Interviewer: The target is a histidine kinase/HSP90-like ATPase domain-containing protein from an unclassified Candidatus Riflebacteria, possibly just one domain of it.

Its sequence is: MDSHIQDMRKDELSLHMRIPADRCYLANALMTLDGICEHFSVEESSRDRIKVALETALIGSIELSYLKAQGLFDLKFSVFKDKLQITVEDFMLNDQIALIESPTVEQVREKLDPVLGLSDNFVFLKESGRNSCYSMQFNLAVVE

The starting binder, a 112-residue nanobody, is: EVQLVESGGGLVQAGGSLRLSCVASGISLGNDIMAWYRQPPGNERDWVATIKGSLTFYADSVKGRFTVSRDNAKNTLYLQMNSLEPEDTATYYCWDVYPNIWGQGTLVTVSS

Predicted structure:
Amino acid sequence: MDSHIQDMRKDELSLHMRIPADRCYLANALMTLDGICEHFSVEESSRDRIKVALETALIGSIELSYLKAQGLFDLKFSVFKDKLQITVEDFMLNDQIALIESPTVEQVREKLDPVLGLSDNFVFLKESGRNSCYSMQFNLAVVE
Amino acid sequence: EVQLVESGGGLVQAGGSLRLSCVASGISLGNDIMAWYRQPPGNERDWVATIKGSLTFYADSVKGRFTVSRDNAKNTLYLQMNSLEPEDTATYYCWDVYPNIWGQGTLVTVSS
């Protein structure tokens, strides 16, 4: 009875949140990440690396595109098979404000280059200056 | 006016050491996320190291050889480069992630 539950038990998570693309709300994303890392007993240095990667990605995106809080981040946190995946998608709130100059794809890539270095795997799902989607993945080091 | 100015580059033989400085003015470095990048001749900029507060992170190619540090009293970011290899030849830039300010770069040439 309990062995079947333990064998099929999946320490998994799927959490989706949407926040304004504004520095004031980065704390919400980082606190969510802290809670996830605490729940899965992620080792402190691994947690620090993941947090710096996420903060760098979100600040970089805000600095390039959303200085006036006119967009959203759509964040998905997934834990499966001892991996944490964070998918980030940015959006314009209102297409009638398209007068905001879009960054180039190269500018976006340049901002994300440290994130690639901090991640165990990194994938662009949609590469666009105005609306980009990418996923960063981390092998979790846990404390028993 | 916010400015970052790199210095300390030069010619060094393989196996040698060099320390780069990045002096900030118009902002306090504090706990800012900052990074070192390098641009080898004819190539794209490559990430080298990141610092936030006391946390440091390095590209695999430099891990164990380079150390990033910060002196808040001098408002200066450092990159200590040891065991230099010809592949480390590049113009080195410091970068403050917010407010997205780059320095002008300092050239490091490593000869065999």

What is the site like?

Designer: It is a helical surface where the target's hydrophobic Val52, Ile59, Pro114 and Leu118 lie among charged residues such as Glu55, Glu63, Glu110 and Lys111. Numbering is sequential along each chain, not by an antibody scheme. All structures and binding outcomes here are computed predictions, not measurements.

Interviewer: In the binder's CDR2, Lys52 touches target Val52 and forms a salt bridge with Glu55, while Phe57 rests against target Arg49, Val52 and Leu118. Is Lys52→Gly/Phe57→Asn predicted to be the better binder?

Designer: No, it is predicted to be far worse, with no reliable placement on the target. Losing a charge pair and a large nonpolar surface together could explain that.

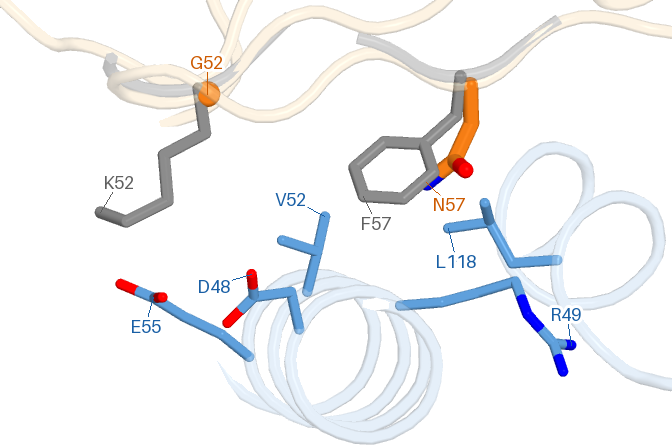
Lys52→Gly/Phe57→Asn overlaid on the earlier pose, with old side chains gray, new ones orange, and target residues including Val52, Glu55 and Leu118 blue. Throughout, dashed lines are the polar contacts of just the one model drawn; only those that persist from model to model count as bonds in the text.

Interviewer: Ile33 in CDR1 touches target Glu55, and Val97 in CDR3 touches target Ile59. Summarise the binding consequence of Ile33→Tyr/Val97→Glu.

Designer: Predicted binding is greatly reduced, and the pose is uncertain. Tyrosine may be too bulky, and glutamate may be costly to bury against isoleucine.

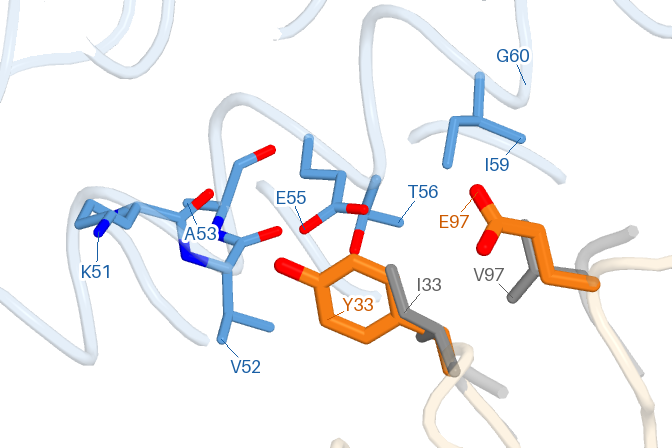
Ile33→Tyr/Val97→Glu overlaid on the earlier pose, near target Glu55, Thr56 and Ile59.

Interviewer: Asn100 in CDR3 contacts target Glu63 and hydrogen-bonds to Lys111. What affinity change is expected for Ile33→Tyr/Asn100→Trp, which repeats the edit beside target Glu55?

Designer: A decrease is expected, with no dependable geometry. Tryptophan probably forfeits the hydrogen bond, though the tyrosine could also be responsible.

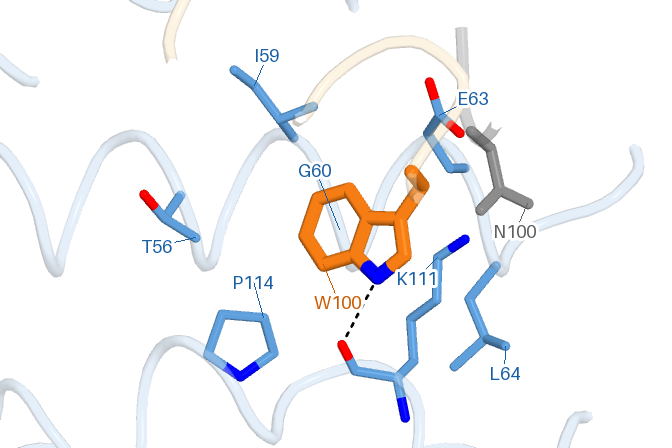
Asn100→Trp, with target Ile59, Glu63 and Lys111.

Interviewer: Tyr98 in CDR3 lies against target Arg23, Ile59 and Glu63. Does Phe57→Asn/Tyr98→Gln, which also replaces the ring on target Val52, bind better?

Designer: No, the prediction is far worse, and no clear pose emerges. Two smaller amides presumably cannot cover the nonpolar surface that two rings do.

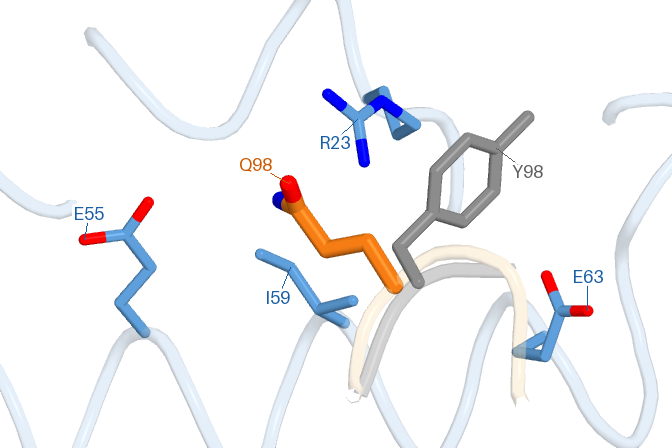
Tyr98→Gln overlaid on the earlier pose, near target Arg23, Ile59 and Glu63.

Interviewer: What does Phe57→Val alone do, at the patch formed by target Arg49, Val52 and Leu118?

Designer: It sharply reduces predicted binding and leaves the placement unresolved. Being hydrophobic is apparently not enough here: short, branched valine probably lacks the ring's reach and flat face.

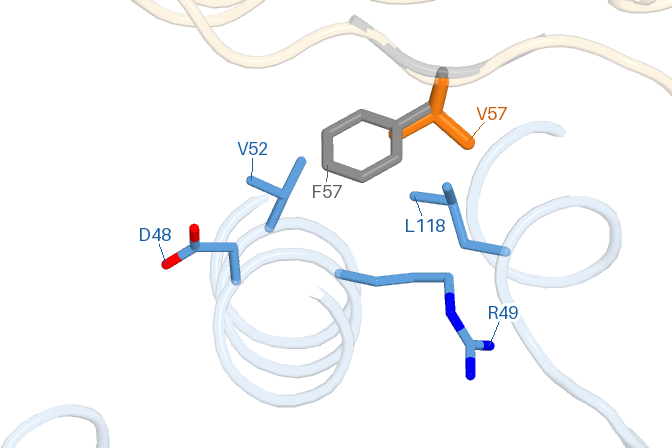
Phe57→Val overlaid on the earlier pose, near target Arg49, Val52 and Leu118.

Interviewer: In CDR3, Trp95 leans on target Lys111, and Pro99 grazes target Glu63. How should affinity change with Trp95→Lys/Pro99→Ser?

Designer: An increase is predicted, so this replaces the starting design as the current lead. Lys95 only brushes target Glu110 and Lys111, and Ser99 makes no lasting contact. Binder Tyr98 gains a hydrogen bond to target Glu55 and trades its packing against Arg23 for a backbone hydrogen bond, while binder Tyr37 loses its bond to the target's Glu110 backbone. Removing proline may let the loop resettle, but neither edit is isolated.

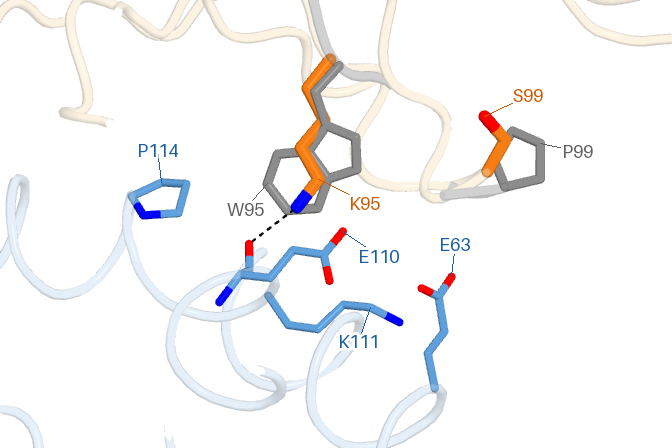
Trp95→Lys/Pro99→Ser, with target Glu63, Glu110 and Lys111.

Interviewer: Leu55 in CDR2 touches target Asp48. Tyr98 has those two hydrogen bonds and rests on target Glu55 and Ile59. Is Leu55→Ile/Tyr98→Pro predicted to improve binding?

Designer: No, it is predicted far worse, without a trustworthy pose. Proline removes the ring and hydroxyl and constrains the backbone, a plausible cause, although isoleucine may contribute.

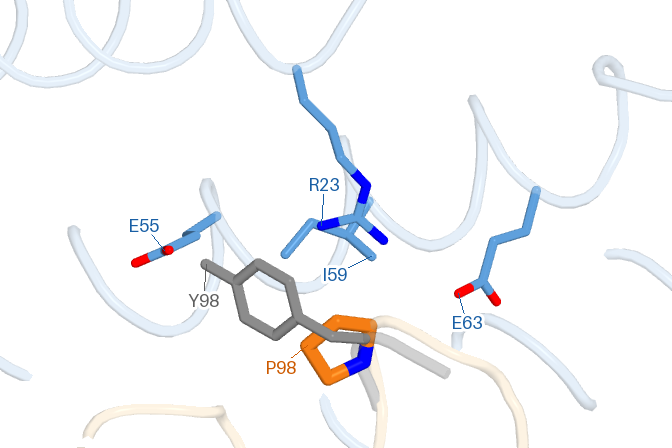
Tyr98→Pro, with target Arg23, Glu55 and Ile59.

Interviewer: Phe57 now touches target Asp48 as well as its usual patch, and Tyr98 bonds to target Glu55. Summarise the effect of Phe57→Ile/Tyr98→Phe.

Designer: Modelled binding is much weaker, with no settled arrangement. Isoleucine probably shares valine's shortcoming, so the cost of losing the tyrosine hydroxyl remains unknown.

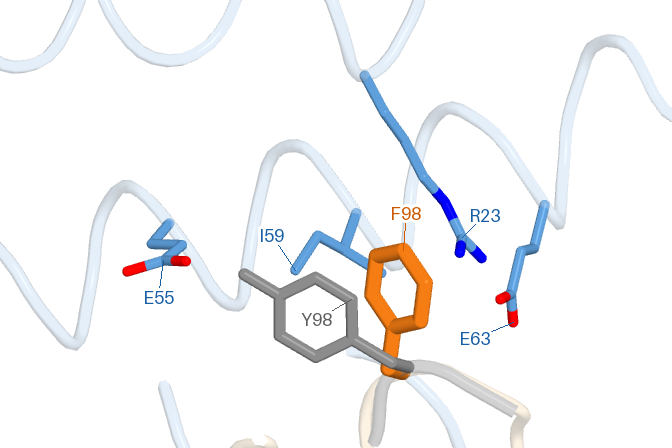
Tyr98→Phe overlaid on the earlier pose, near target Arg23, Glu55 and Ile59.

Interviewer: Ile33 meets target Glu55, and Asn100 sits against target Glu63 and Lys111. What is expected from Ile33→Lys/Asn100→Lys?

Designer: A large drop in predicted affinity. Despite the nearby glutamates, no convincing complex forms. One lysine may fit poorly at position 33, and the other may repel target Lys111.

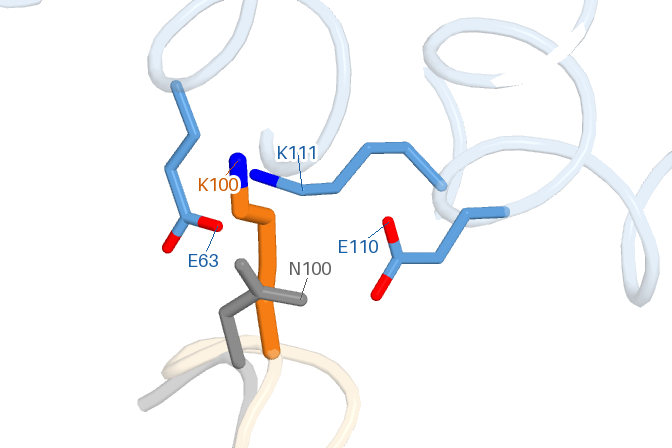
Asn100→Lys overlaid on the earlier pose, near target Glu63, Glu110 and Lys111.

Interviewer: Is Asn100→Asp, beside the same target Glu63 and Lys111, the better binder?

Designer: Yes, it is predicted better and becomes the current lead. Asp100 forms a salt bridge with target Lys111, and binder Arg45 regains one with target Glu110. Aspartate adds charge with little change of shape, and the attraction seems to outweigh its contact with the like-charged Glu63.

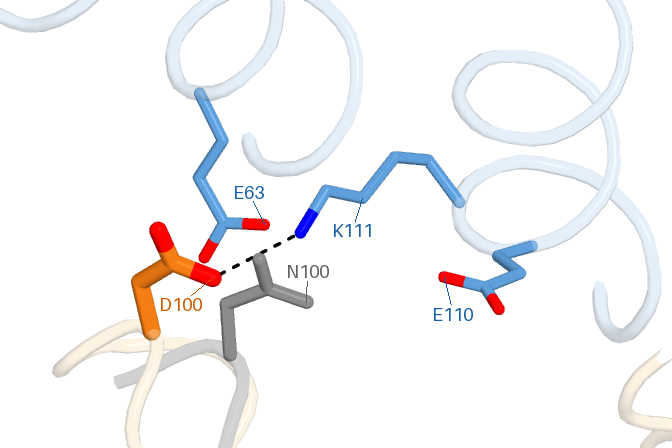
Asn100→Asp, with target Glu63, Glu110 and Lys111.

Interviewer: Phe57 still covers target Arg49, Val52 and Leu118, and Tyr98 engages target Arg23, Glu55 and Ile59. What follows from Phe57→Arg/Tyr98→Trp?

Designer: Greatly reduced binding is predicted, and the new contacts are uncertain. Arginine would bring positive charge to a largely nonpolar patch beside Arg49, and tryptophan may not fit tyrosine's space.

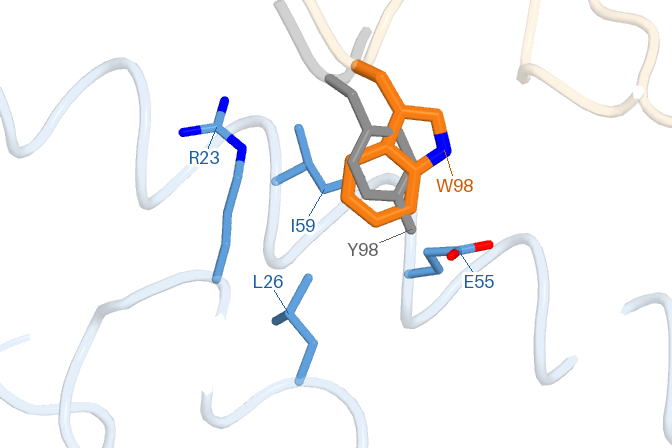
Tyr98→Trp, with target Arg23, Leu26, Glu55 and Ile59.

Interviewer: What affinity change is expected for Ile33→Phe/Phe57→Arg, at the contacts with target Glu55 and the Val52 patch?

Designer: A steep predicted decrease, again with no reliable pose. Arginine may be mismatched as before, and a ring may crowd position 33.

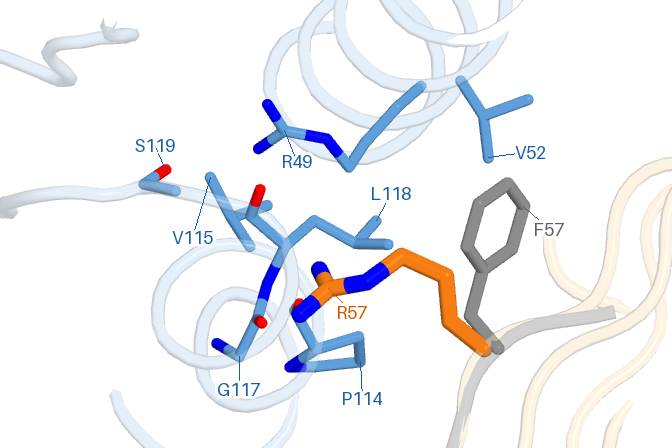
Phe57→Arg overlaid on the earlier pose, near target Arg49, Val52 and Leu118.

Interviewer: Binder Lys52 and Tyr98 both hold target Glu55, by a salt bridge and a hydrogen bond. Does Lys52→Gln/Tyr98→Ala come out ahead?

Designer: No, it is predicted far worse and cannot be placed with confidence. Glu55 probably loses both partners, and alanine would leave target Ile59 less covered.

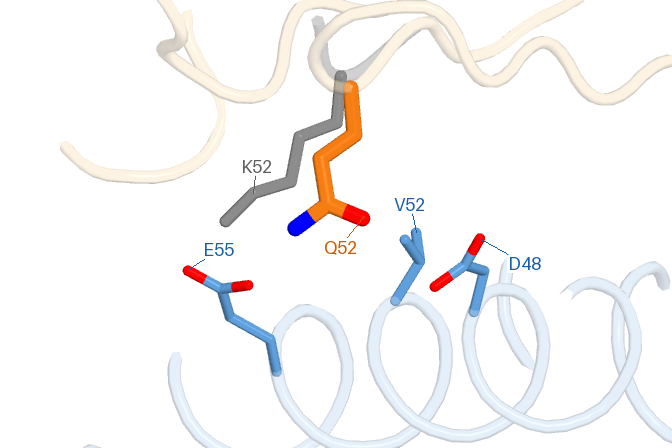
Lys52→Gln overlaid on the earlier pose, near target Asp48, Val52 and Glu55.

Interviewer: Summarise the consequence of Phe57→Tyr, at the ring against target Arg49, Val52 and Leu118.

Designer: Predicted binding is enhanced, making this the current lead. Tyr57 keeps all three contacts, though binder Trp47 loses a backbone hydrogen bond to target Asp113. Keeping the ring likely preserves the fit, but the contacts don't explain the gain.

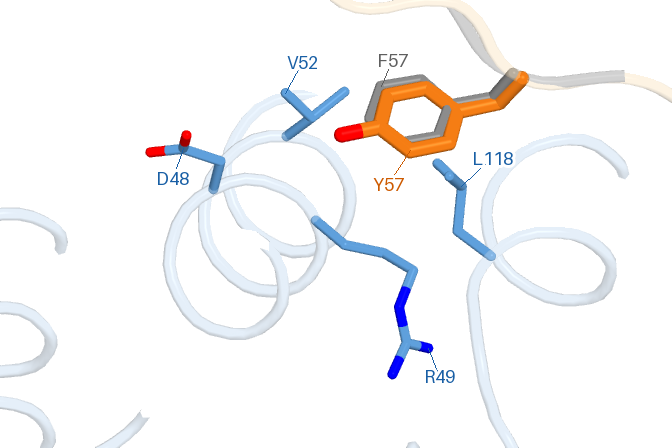
Phe57→Tyr, with target Arg49, Val52 and Leu118.

Interviewer: Ile33 touches target Glu55, while Lys95 now forms a salt bridge with target Glu63 but lies near the like-charged Lys111. What is expected for Ile33→Leu/Lys95→Trp?

Designer: Higher predicted affinity, and both edits carry forward. Leu33 reaches target Thr56 as well as Glu55, and the restored Trp95 lies against target Lys111. Binder Tyr57 gains a hydrogen bond to the target's Arg49 backbone, Trp47 recovers its bond, and binder Glu44 no longer sits close to target Glu106. Better packing and less repulsion may both help, but the edits cannot be credited separately.

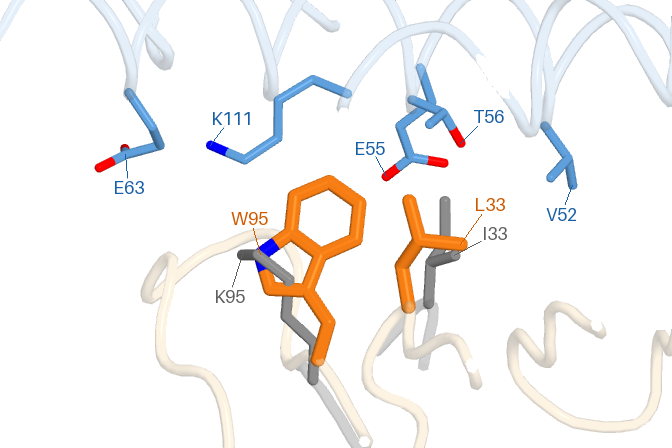
Ile33→Leu/Lys95→Trp, with target Glu55, Thr56, Glu63 and Lys111.

Interviewer: Tyr57 has that hydrogen bond and its packing, and Asp100 pairs with target Lys111. Is Tyr57→Val/Asp100→His predicted to bind better?

Designer: No, predicted far worse, with no clear docking. This echoes the earlier valine at 57, and mostly neutral histidine would also give up the salt bridge.

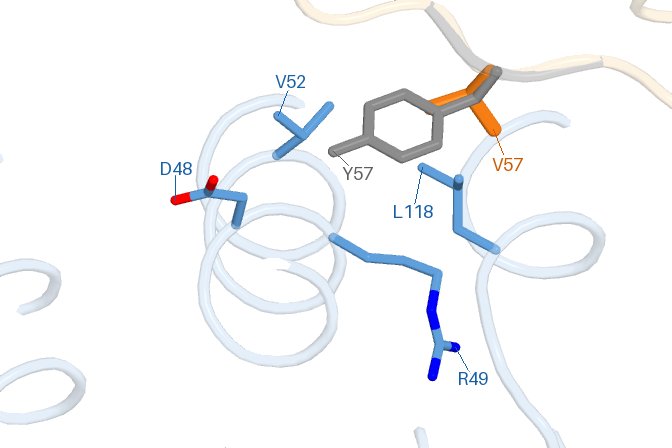
Tyr57→Val overlaid on the earlier pose, near target Arg49, Val52 and Leu118.

Interviewer: Leu33 contacts target Glu55 and Thr56, and Asp100 contacts target Glu63 and Lys111. What is the consequence of Leu33→Asn/Asp100→Arg?

Designer: Reduced binding is predicted. Asn33 hydrogen-bonds to Glu55 and Thr56, and Arg100 touches Glu63, but the Lys111 salt bridge is gone. Binder Tyr98 also loses packing against target Leu26 and Glu55. The new bonds apparently don't repay those losses.

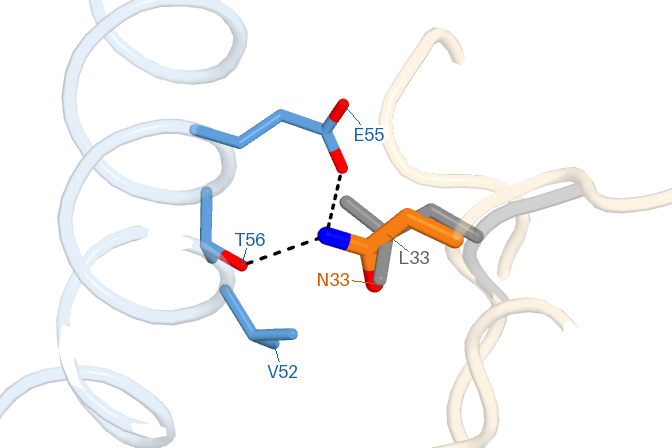
Leu33→Asn, with target Val52, Glu55 and Thr56.

Interviewer: Which design is best overall?

Designer: The one carrying Ile33→Leu/Phe57→Tyr/Pro99→Ser/Asn100→Asp, with position 95 back to tryptophan. It is predicted to bind far better than the start, with a confidently modelled interface.

Its sequence is: EVQLVESGGGLVQAGGSLRLSCVASGISLGNDLMAWYRQPPGNERDWVATIKGSLTYYADSVKGRFTVSRDNAKNTLYLQMNSLEPEDTATYYCWDVYSDIWGQGTLVTVSS

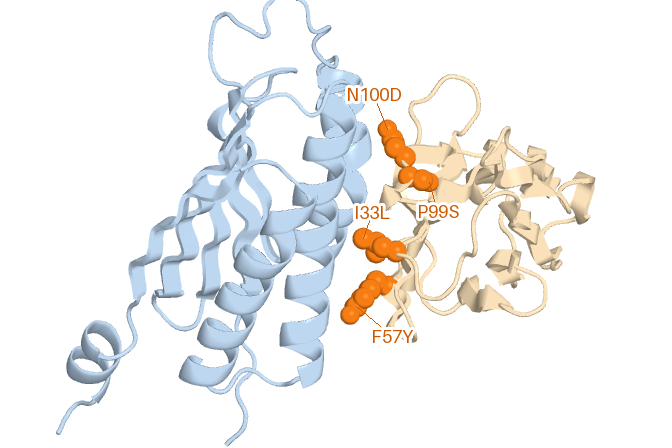
The final complex, with the target pale blue, the binder pale orange, and side chains that differ from the start as orange spheres.

Interviewer: What does this target want from a binder?

Designer: The predictions most clearly favor a phenylalanine or, better, tyrosine ring at binder position 57, over target Arg49, Val52 and Leu118, and aspartate at 100, facing target Lys111. Single edits support both.

On the weaker evidence of paired edits, they favor keeping Lys52 and Tyr98 as partners for target Glu55, with leucine at 33, tryptophan at 95 and serine at 99. The binder's framework also contributes in the model, with the unedited Tyr37, Arg45, Trp47 and Trp102 lying along the target from Glu110 to Gly117.

The predictions argue against aliphatic, small polar or charged replacements at 57. More tentatively, they argue against aromatic or polar residues at 33, an acid at 97 beside target Ile59, and positive charge at 100.